# Fitting a minibinder to a mixed-charge face of glutamyl-tRNA amidotransferase

How do you grip a surface that is already comfortable in water? This mostly helical site on a bacterial glutamyl-tRNA amidotransferase mixes arginines, glutamates and glutamines with a few nonpolar side chains. A binder has to repay the cost of stripping water from those polar groups, and a charge that attracts one residue may repel its neighbor.

Target sequence, possibly one domain of the protein: MLKNSNGSKYMLHEQIQNGIKEAMMAKDKVRLETMRGMVAGFTNFLVSKNRKPDEMLIDAEVLEVITRLAKQRKDSIEQFQKGNREDLVKEEKAQLAILETYLPKLMDKGEVEKIAQVKKDELGVTDGTKKGMLMSALMKELKGKADGTLVKEVVDALF

Starting minibinder, 75 residues: REYTPADRRLVRQADRKFKRAKEIMRKARERGPAQASEKDRAQAFDLALQAGRIFRDYVDDPTEAEKRFQWIADQ

Predicted structure:
Amino acid sequence: MLKNSNGSKYMLHEQIQNGIKEAMMAKDKVRLETMRGMVAGFTNFLVSKNRKPDEMLIDAEVLEVITRLAKQRKDSIEQFQKGNREDLVKEEKAQLAILETYLPKLMDKGEVEKIAQVKKDELGVTDGTKKGMLMSALMKELKGKADGTLVKEVVDALF
Amino acid sequence: REYTPADRRLVRQADRKFKRAKEIMRKARERGPAQASEKDRAQAFDLALQAGRIFRDYVDDPTEAEKRFQWIADQ
Repeated sequence: MLKNSNGSKYMLHEQIQNGIKEAMMAKDKVRLETMRGMVAGFTNFLVSKNRKPDEMLIDAEVLEVITRLAKQRKDSIEQFQKGNREDLVKEEKAQLAILETYLPKLMDKGEVEKIAQVKKDELGVTDGTKKGMLMSALMKELKGKADGTLVKEVVDALF
Repeated sequence: REYTPADRRLVRQADRKFKRAKEIMRKARERGPAQASEKDRAQAFDLALQAGRIFRDYVDDPTEAEKRFQWIADQ
């Protein structure tokens, strides 16, 4: 049955489309704006792949789009911080928090620290002259699992 | 960049918001720092933020979005 196959294959896309109605009923302006931006991002993803704009995205594709949208919020937060606009930082952080509820939880600092120390010991890296080797290995292993800036902070702290 | 007709409508909306934001800030500067309204500055930056978000989220033109966000940061 096409409906059952589509439902299991497109769970996040359908959840997000339905969530727009919930945000409207709750009068949650920030959530509504964020979710509308996600749906617009899905359409843009489809067009960029020469697919029909009314097609559904599988969950892996949804996560790819939401990851990009989250990165864009992080970039604008940095810009607004440089401009001393904490009021706008707050607005962008609220949208970022909503986007992050759809993403796999990234490793926290303690989890990254444990993996970094293990990898440092495995590679035999004892001083900062080989920090780049450790950084490269960790970025490869933790791609998609940890914030790259956090990984850099953890590695720097080991030397 | 060539925009589709639907995107062109959104770009016009974003451009109107950004033009209004710049006009508000220009008028505030003409009155001098002691005369500037914090409410007017907040309105201008909200309009520019909306313009940048239209480019970022709906038009999918992050370069143009970044220009609007950078303008806010430069003020």

All structures and outcomes here come from computation rather than experiment. Each round makes one mutation in the template, meaning the best binder so far, and compares the two.

## Round 1: R56Y

R56, on binder helix 2, lies against the target's Q72 and R73, hydrogen bonds to S76 and forms a salt bridge with E92. With tyrosine in its place, predicted binding suffers badly.

The variant cannot be placed reliably on the target. Tyrosine removes a positive charge near target R73, but losing arginine's polar network probably costs much more. R56 stays.

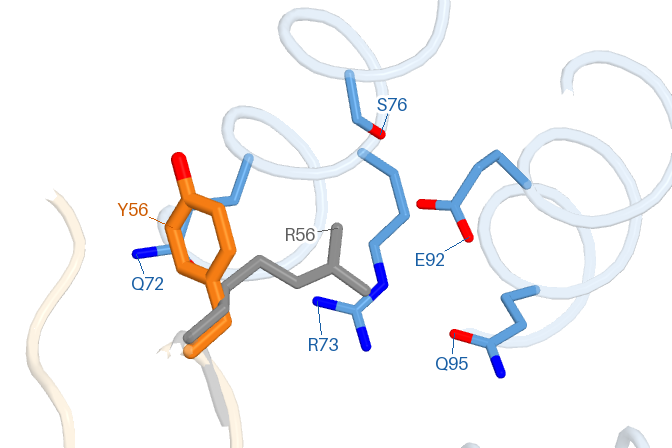
R56Y overlaid on the template's pose near target Q72, R73, S76 and E92, with the old side chain gray, the new one orange and target residues blue. In every panel, a dashed line is a polar contact in that particular model; a bond that most other predictions lack is treated as absent in the text.

## Round 2: Y58F

Y58 on helix 2 rests on the target's R36 and A40 and makes a backbone hydrogen bond with N44. Phenylalanine keeps the ring and drops the hydroxyl. The computed binding outlook is negative.

No dependable bound arrangement emerges. Since only the hydroxyl differs, it plausibly helps seat the ring in these partly polar surroundings. The template keeps Y58.

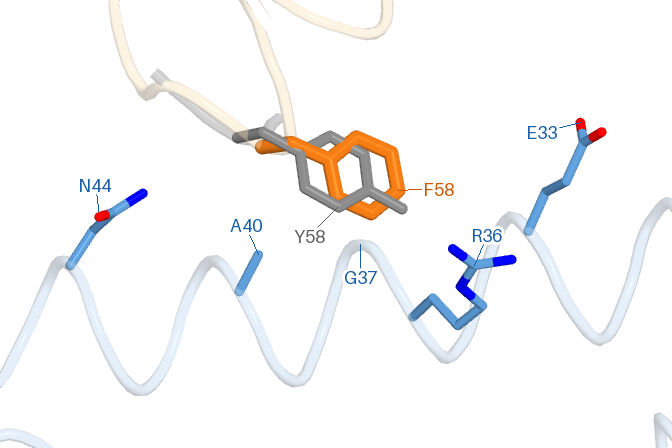
Y58F beside target R36, A40 and N44.

## Round 3: R56E

This mutation reverses the charge of binder R56, which pairs with target E92 while sitting close to target R73. Predicted affinity relative to the template falls.

The variant's placement is uncertain. Glutamate could attract R73, but it is shorter than arginine and may be repelled by E92. It is not carried forward.

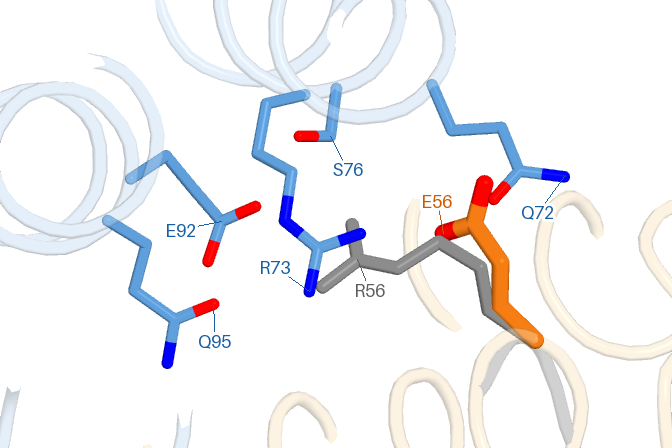
R56E overlaid on the template's pose among target Q72, R73, S76 and E92.

## Round 4: D57L

D57 on helix 2 forms a salt bridge with target R73. On swapping it for leucine, which is similarly branched but nonpolar, modelled binding suffers heavily.

There is no trustworthy pose to inspect. The likely problem is that the target's arginine loses its counter-charge and faces hydrocarbon instead. D57 stays.

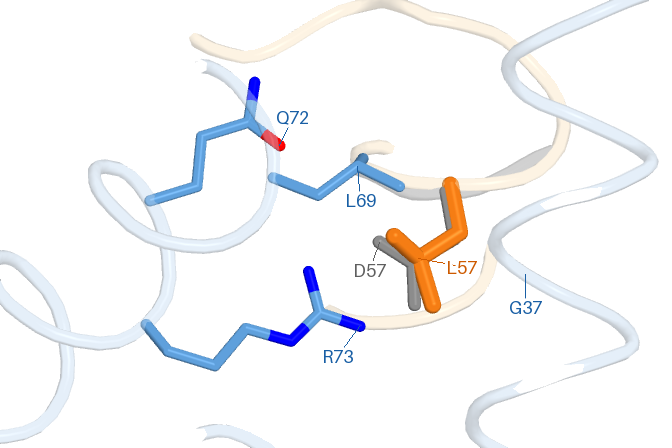
D57L overlaid on the template's pose near target L69, Q72 and R73.

## Round 5: E66R

E66, on binder helix 3, only grazes target Q79. With arginine here, the predicted binding outlook is strongly positive.

R66 makes a backbone hydrogen bond with Q79, plausibly helped by a longer side chain that can donate hydrogen bonds. The gain comes even though binder D60 stops leaning on target N44 and binder I72 loses touch with target F80. E66R joins the template.

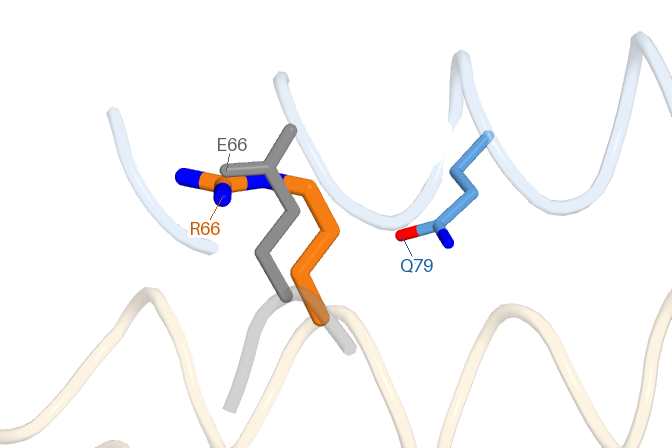
E66R next to target Q79.

## Round 6: R66L

Leucine now replaces the binder arginine that hydrogen bonds with target Q79. For this variant, computed affinity falls far below the template's.

L66 makes no lasting contact with the target. Taken with the glutamate result, this suggests that removing a negative charge is not enough, and that arginine's reach and donor groups matter. R66 is retained.

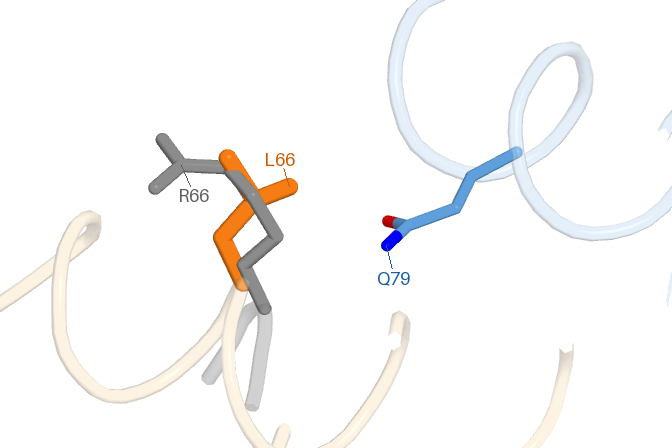
R66L next to target Q79.

## Round 7: K19R

K19 sits on binder helix 1 and has no consistent partner on the target. When it becomes arginine, predicted binding is essentially unaffected.

R19 doesn't engage the target either. A swap that preserves charge away from the interface presumably has little to act on, and the template is unchanged.

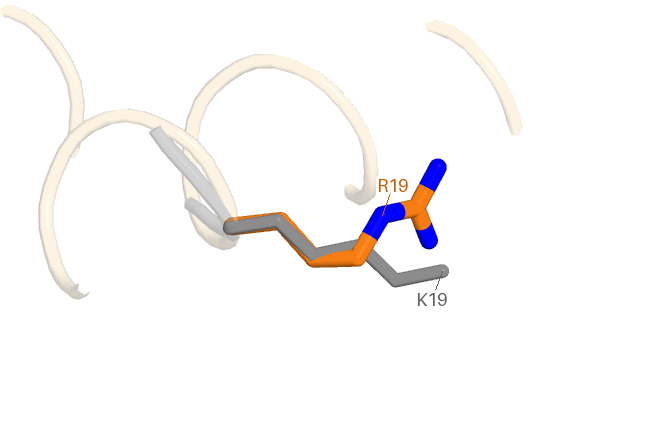
K19R, with no target residue near enough to draw.

## Round 8: D57L

Leucine again replaces binder D57, the salt-bridge partner of target R73, now in the template carrying R66. The modelled binding outlook is strongly negative.

As before, no convincing bound structure is found. The hydrogen bond gained on helix 3 apparently cannot make up for the missing ion pair on helix 2, so the aspartate remains.

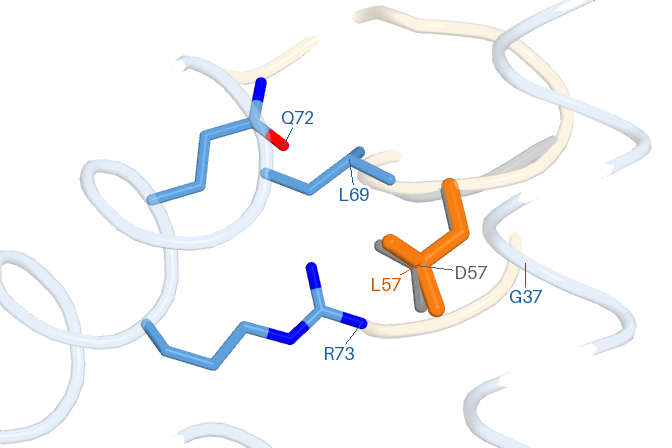
D57L superimposed on the template's pose, with target G37, L69, Q72 and R73.

## Round 9: F45D

F45 on helix 2 lies against R85, in a loop of the target. For the aspartate variant, predicted affinity relative to the template rises.

D45 forms a salt bridge with R85. An aromatic ring can sit well on arginine, but a carboxylate offers opposite charge and hydrogen-bond acceptors, which seems the better match here. The template now carries F45D and E66R.

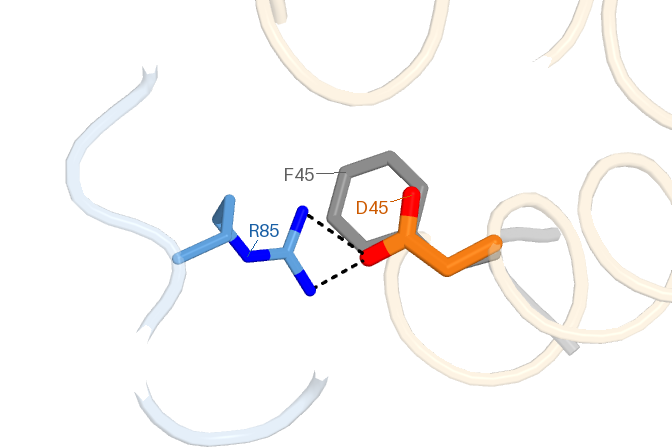
F45D beside target R85.

## Round 10: Q70M

Q70 on binder helix 3 hydrogen bonds to target Q79. With methionine, a nonpolar side chain of similar length, computed binding suffers.

M70 still rests against Q79, but the hydrogen bond is gone, as is the one between binder R56 and target S76. Simple packing appears to be a poor substitute for pairing with the target's amide. Q70 stays.

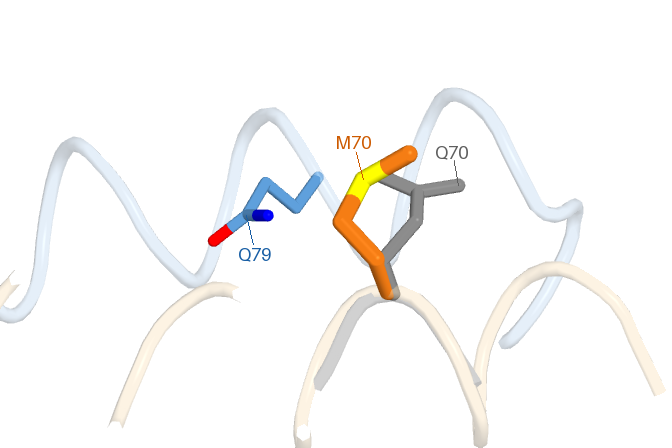
Q70M next to target Q79.

## Round 11: Q70L

The same binder glutamine, hydrogen bonded to target Q79, becomes a shorter, branched leucine. The predicted binding outlook is negative.

L70 hardly reaches Q79. Neither leucine nor methionine reproduces the amide's hydrogen bonding, which is the simplest explanation for both results. The template keeps its glutamine.

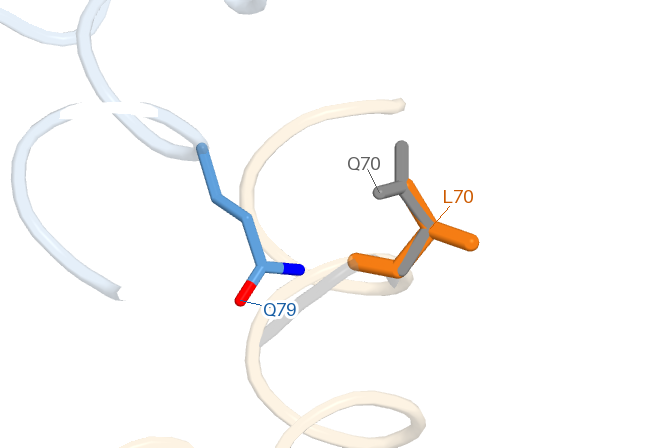
Q70L next to target Q79.

## Round 12: R56Y

Tyrosine is tried at binder position 56 with D45 and R66 in place. The arginine it replaces still contacts target Q72, R73, S76 and E92. Modelled affinity falls steeply.

Y56 lies against target Q72 and D75 and hydrogen bonds to D75, giving up S76 and E92. Binder R66 gains a salt bridge with D75 as well, while binder R53 loses target E91 and comes close to the like-charged target R73. The interface seems to shift into a less favorable arrangement, and the mutation is dropped.

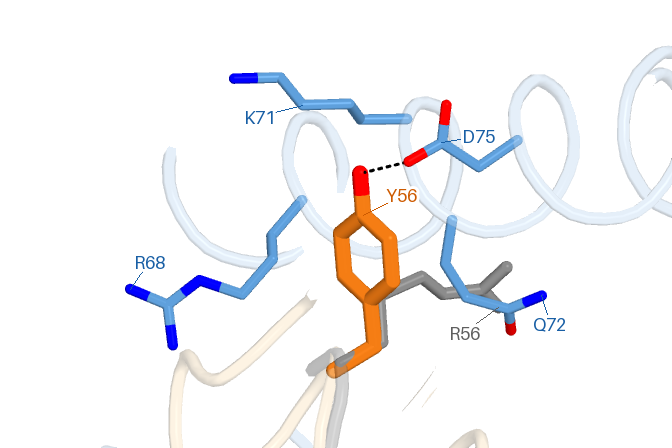
R56Y with the old binder overlaid on the new pose, near target R68, K71, Q72 and D75.

## Round 13: R53K

In the template, R53 on helix 2 rests on target E33 and forms salt bridges with E33, E91 and E92. With lysine there, predicted binding is about the same.

K53 keeps only the interactions with E33, and binder R56 loses its hydrogen bond to target S76. The thinner network doesn't show in the outcome, perhaps because a positive charge near this acidic patch is sufficient. R53 stays.

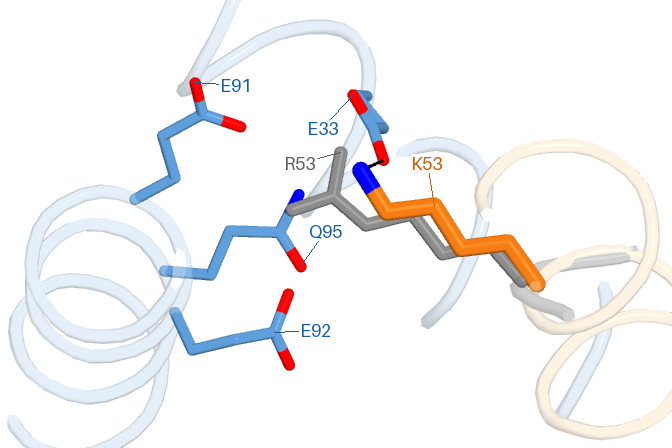
R53K among target E33, E91, E92 and Q95.

## Round 14: D60G

D60, in the loop between binder helices 2 and 3, forms a salt bridge with target R68. Glycine removes the side chain altogether. The computed binding outlook is neutral.

G60 merely brushes target N44, and the bond from binder R56 to target S76 drops out too. The loop's ion pair may be worth little once the cost of displacing water is paid. The template is unchanged.

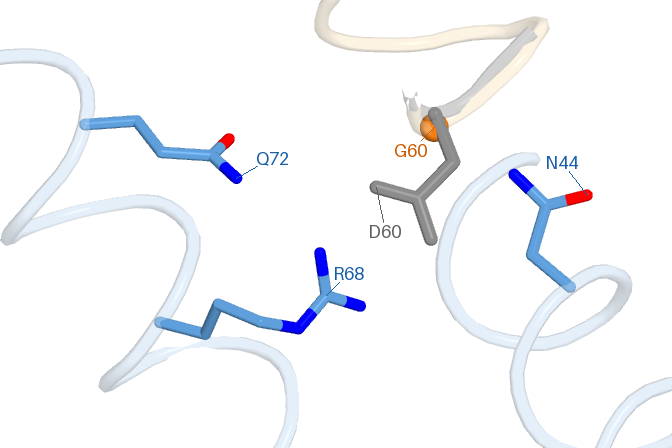
D60G near target N44, R68 and Q72.

## Round 15: D60N

Asparagine keeps the shape of binder D60 but removes the charge that pairs with target R68. For this variant, predicted affinity stays roughly level.

N60 makes only glancing contact with target N44 and Q72. This agrees with the glycine result in suggesting that the salt bridge is dispensable. With nothing gained, D60 remains.

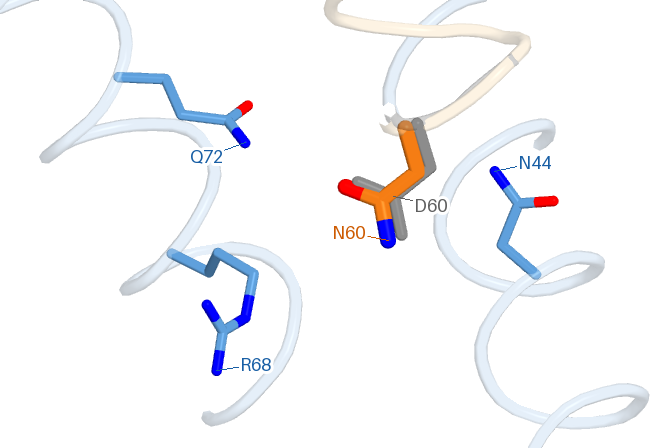
D60N near target N44, R68 and Q72.

## Round 16: R56K

Lysine preserves the positive charge of binder R56, which touches target Q72 and R73 and bonds with S76 and E92. With this swap, modelled binding suffers severely.

The variant has no well-defined pose, so the reason must be inferred. Charge alone seems insufficient: the position probably needs arginine's length and its flat guanidinium group, which can donate hydrogen bonds in several directions. R56 is kept.

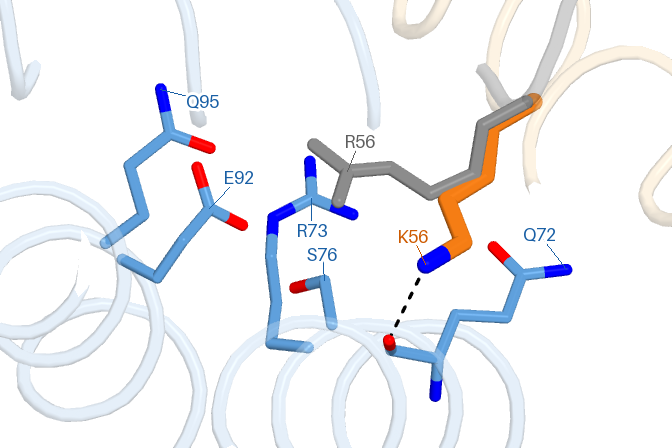
R56K among target Q72, R73, S76 and E92.

## Round 17: T63K

T63, early in binder helix 3, makes no persistent target contact. Lysine adds length and a positive charge. The predicted binding outlook is neutral.

K63 finds no partner either, suggesting that extra positive charge on this helix is not useful in itself. The template keeps T63.

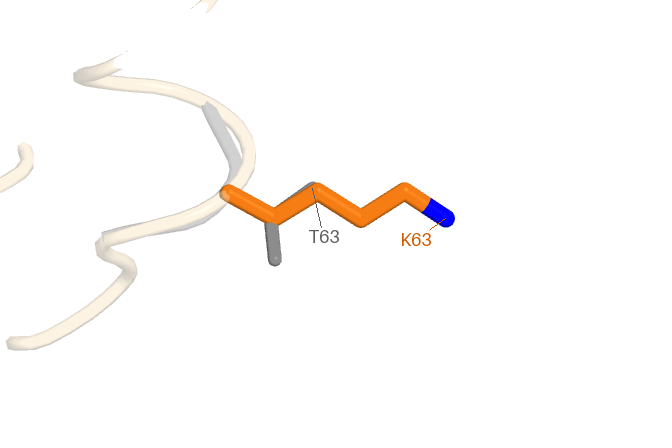
T63K, with no target residue near enough to draw.

## Round 18: P62D

P62, near the start of binder helix 3, lightly touches target R68 and Q72. For the aspartate variant, computed affinity stays about level.

D62 forms a salt bridge with R68 and both rests on and hydrogen bonds to Q72. These added contacts don't explain the flat result. Desolvating the carboxylate or losing proline's rigidity might offset them. P62 stays.

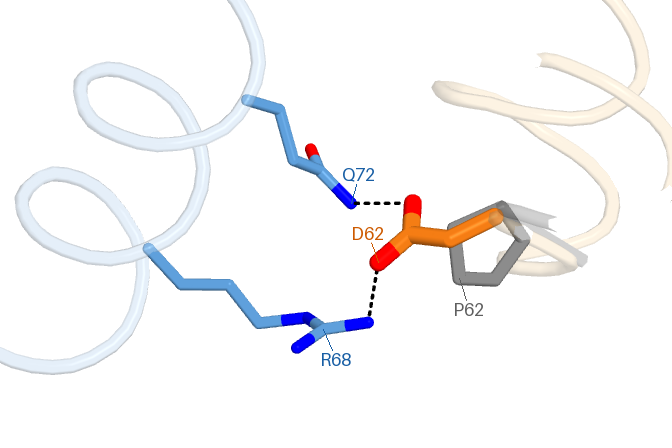
P62D beside target R68 and Q72.

## Round 19: R56E

The charge reversal at binder position 56 is repeated with D45 and R66 present, replacing the arginine that spans target Q72, R73, S76 and E92. Predicted binding suffers greatly.

E56 touches Q72 and does form a salt bridge with R73, but no longer engages S76 or E92. Binder R53 loses target E91 and presses against target R73, while binder D45 ends up near target D87. The new ion pair is probably outweighed by lost bonds and these like-charge encounters. The template stands.

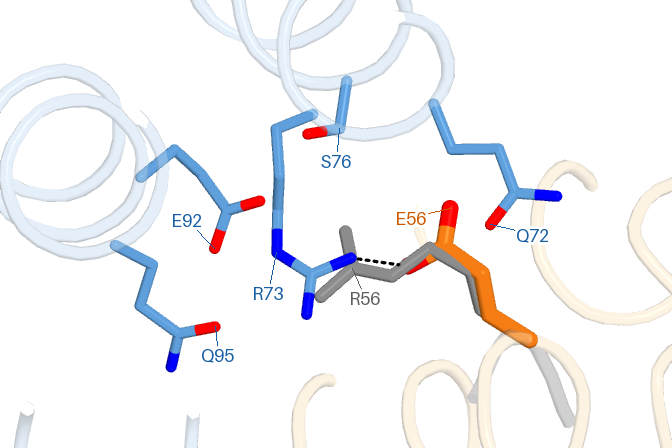
R56E among target Q72, R73, S76 and E92.

## The highest-ranked design

The best variant carries F45D and E66R. It is predicted to bind far better than the starting design, and its interface is modelled with confidence.

Its sequence: REYTPADRRLVRQADRKFKRAKEIMRKARERGPAQASEKDRAQADDLALQAGRIFRDYVDDPTEARKRFQWIADQ

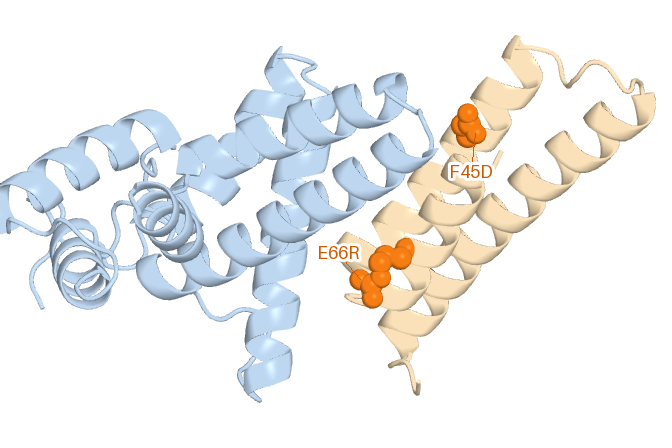
The whole complex, with the target pale blue, the binder pale orange and the side chains changed by F45D and E66R as orange spheres.

## What this target wants from a binder

The predictions favor a polar center on binder helix 2: arginine at 56 reaching target E92, aspartate at 57 paired with target R73, and tyrosine at 58 against target A40 and N44. On the same helix, they prefer aspartate to phenylalanine at 45, opposite target R85, and accept arginine or lysine at 53, beside target E33.

On helix 3, they favor arginine at 66 and glutamine at 70, both hydrogen bonding with target Q79. Binder L49, F69 and I72 provide nonpolar cover for target F80, although no mutation tests their contribution. Binder positions 19, 60, 62 and 63 tolerate the changes tried, even where a salt bridge appears or disappears.

The predictions argue against tyrosine, glutamate or even lysine at binder position 56, against removing the hydroxyl at 58, and against nonpolar replacements at 57, 66 and 70. At these positions, they favor side chains with the reach and hydrogen-bonding groups to meet the target's polar residues.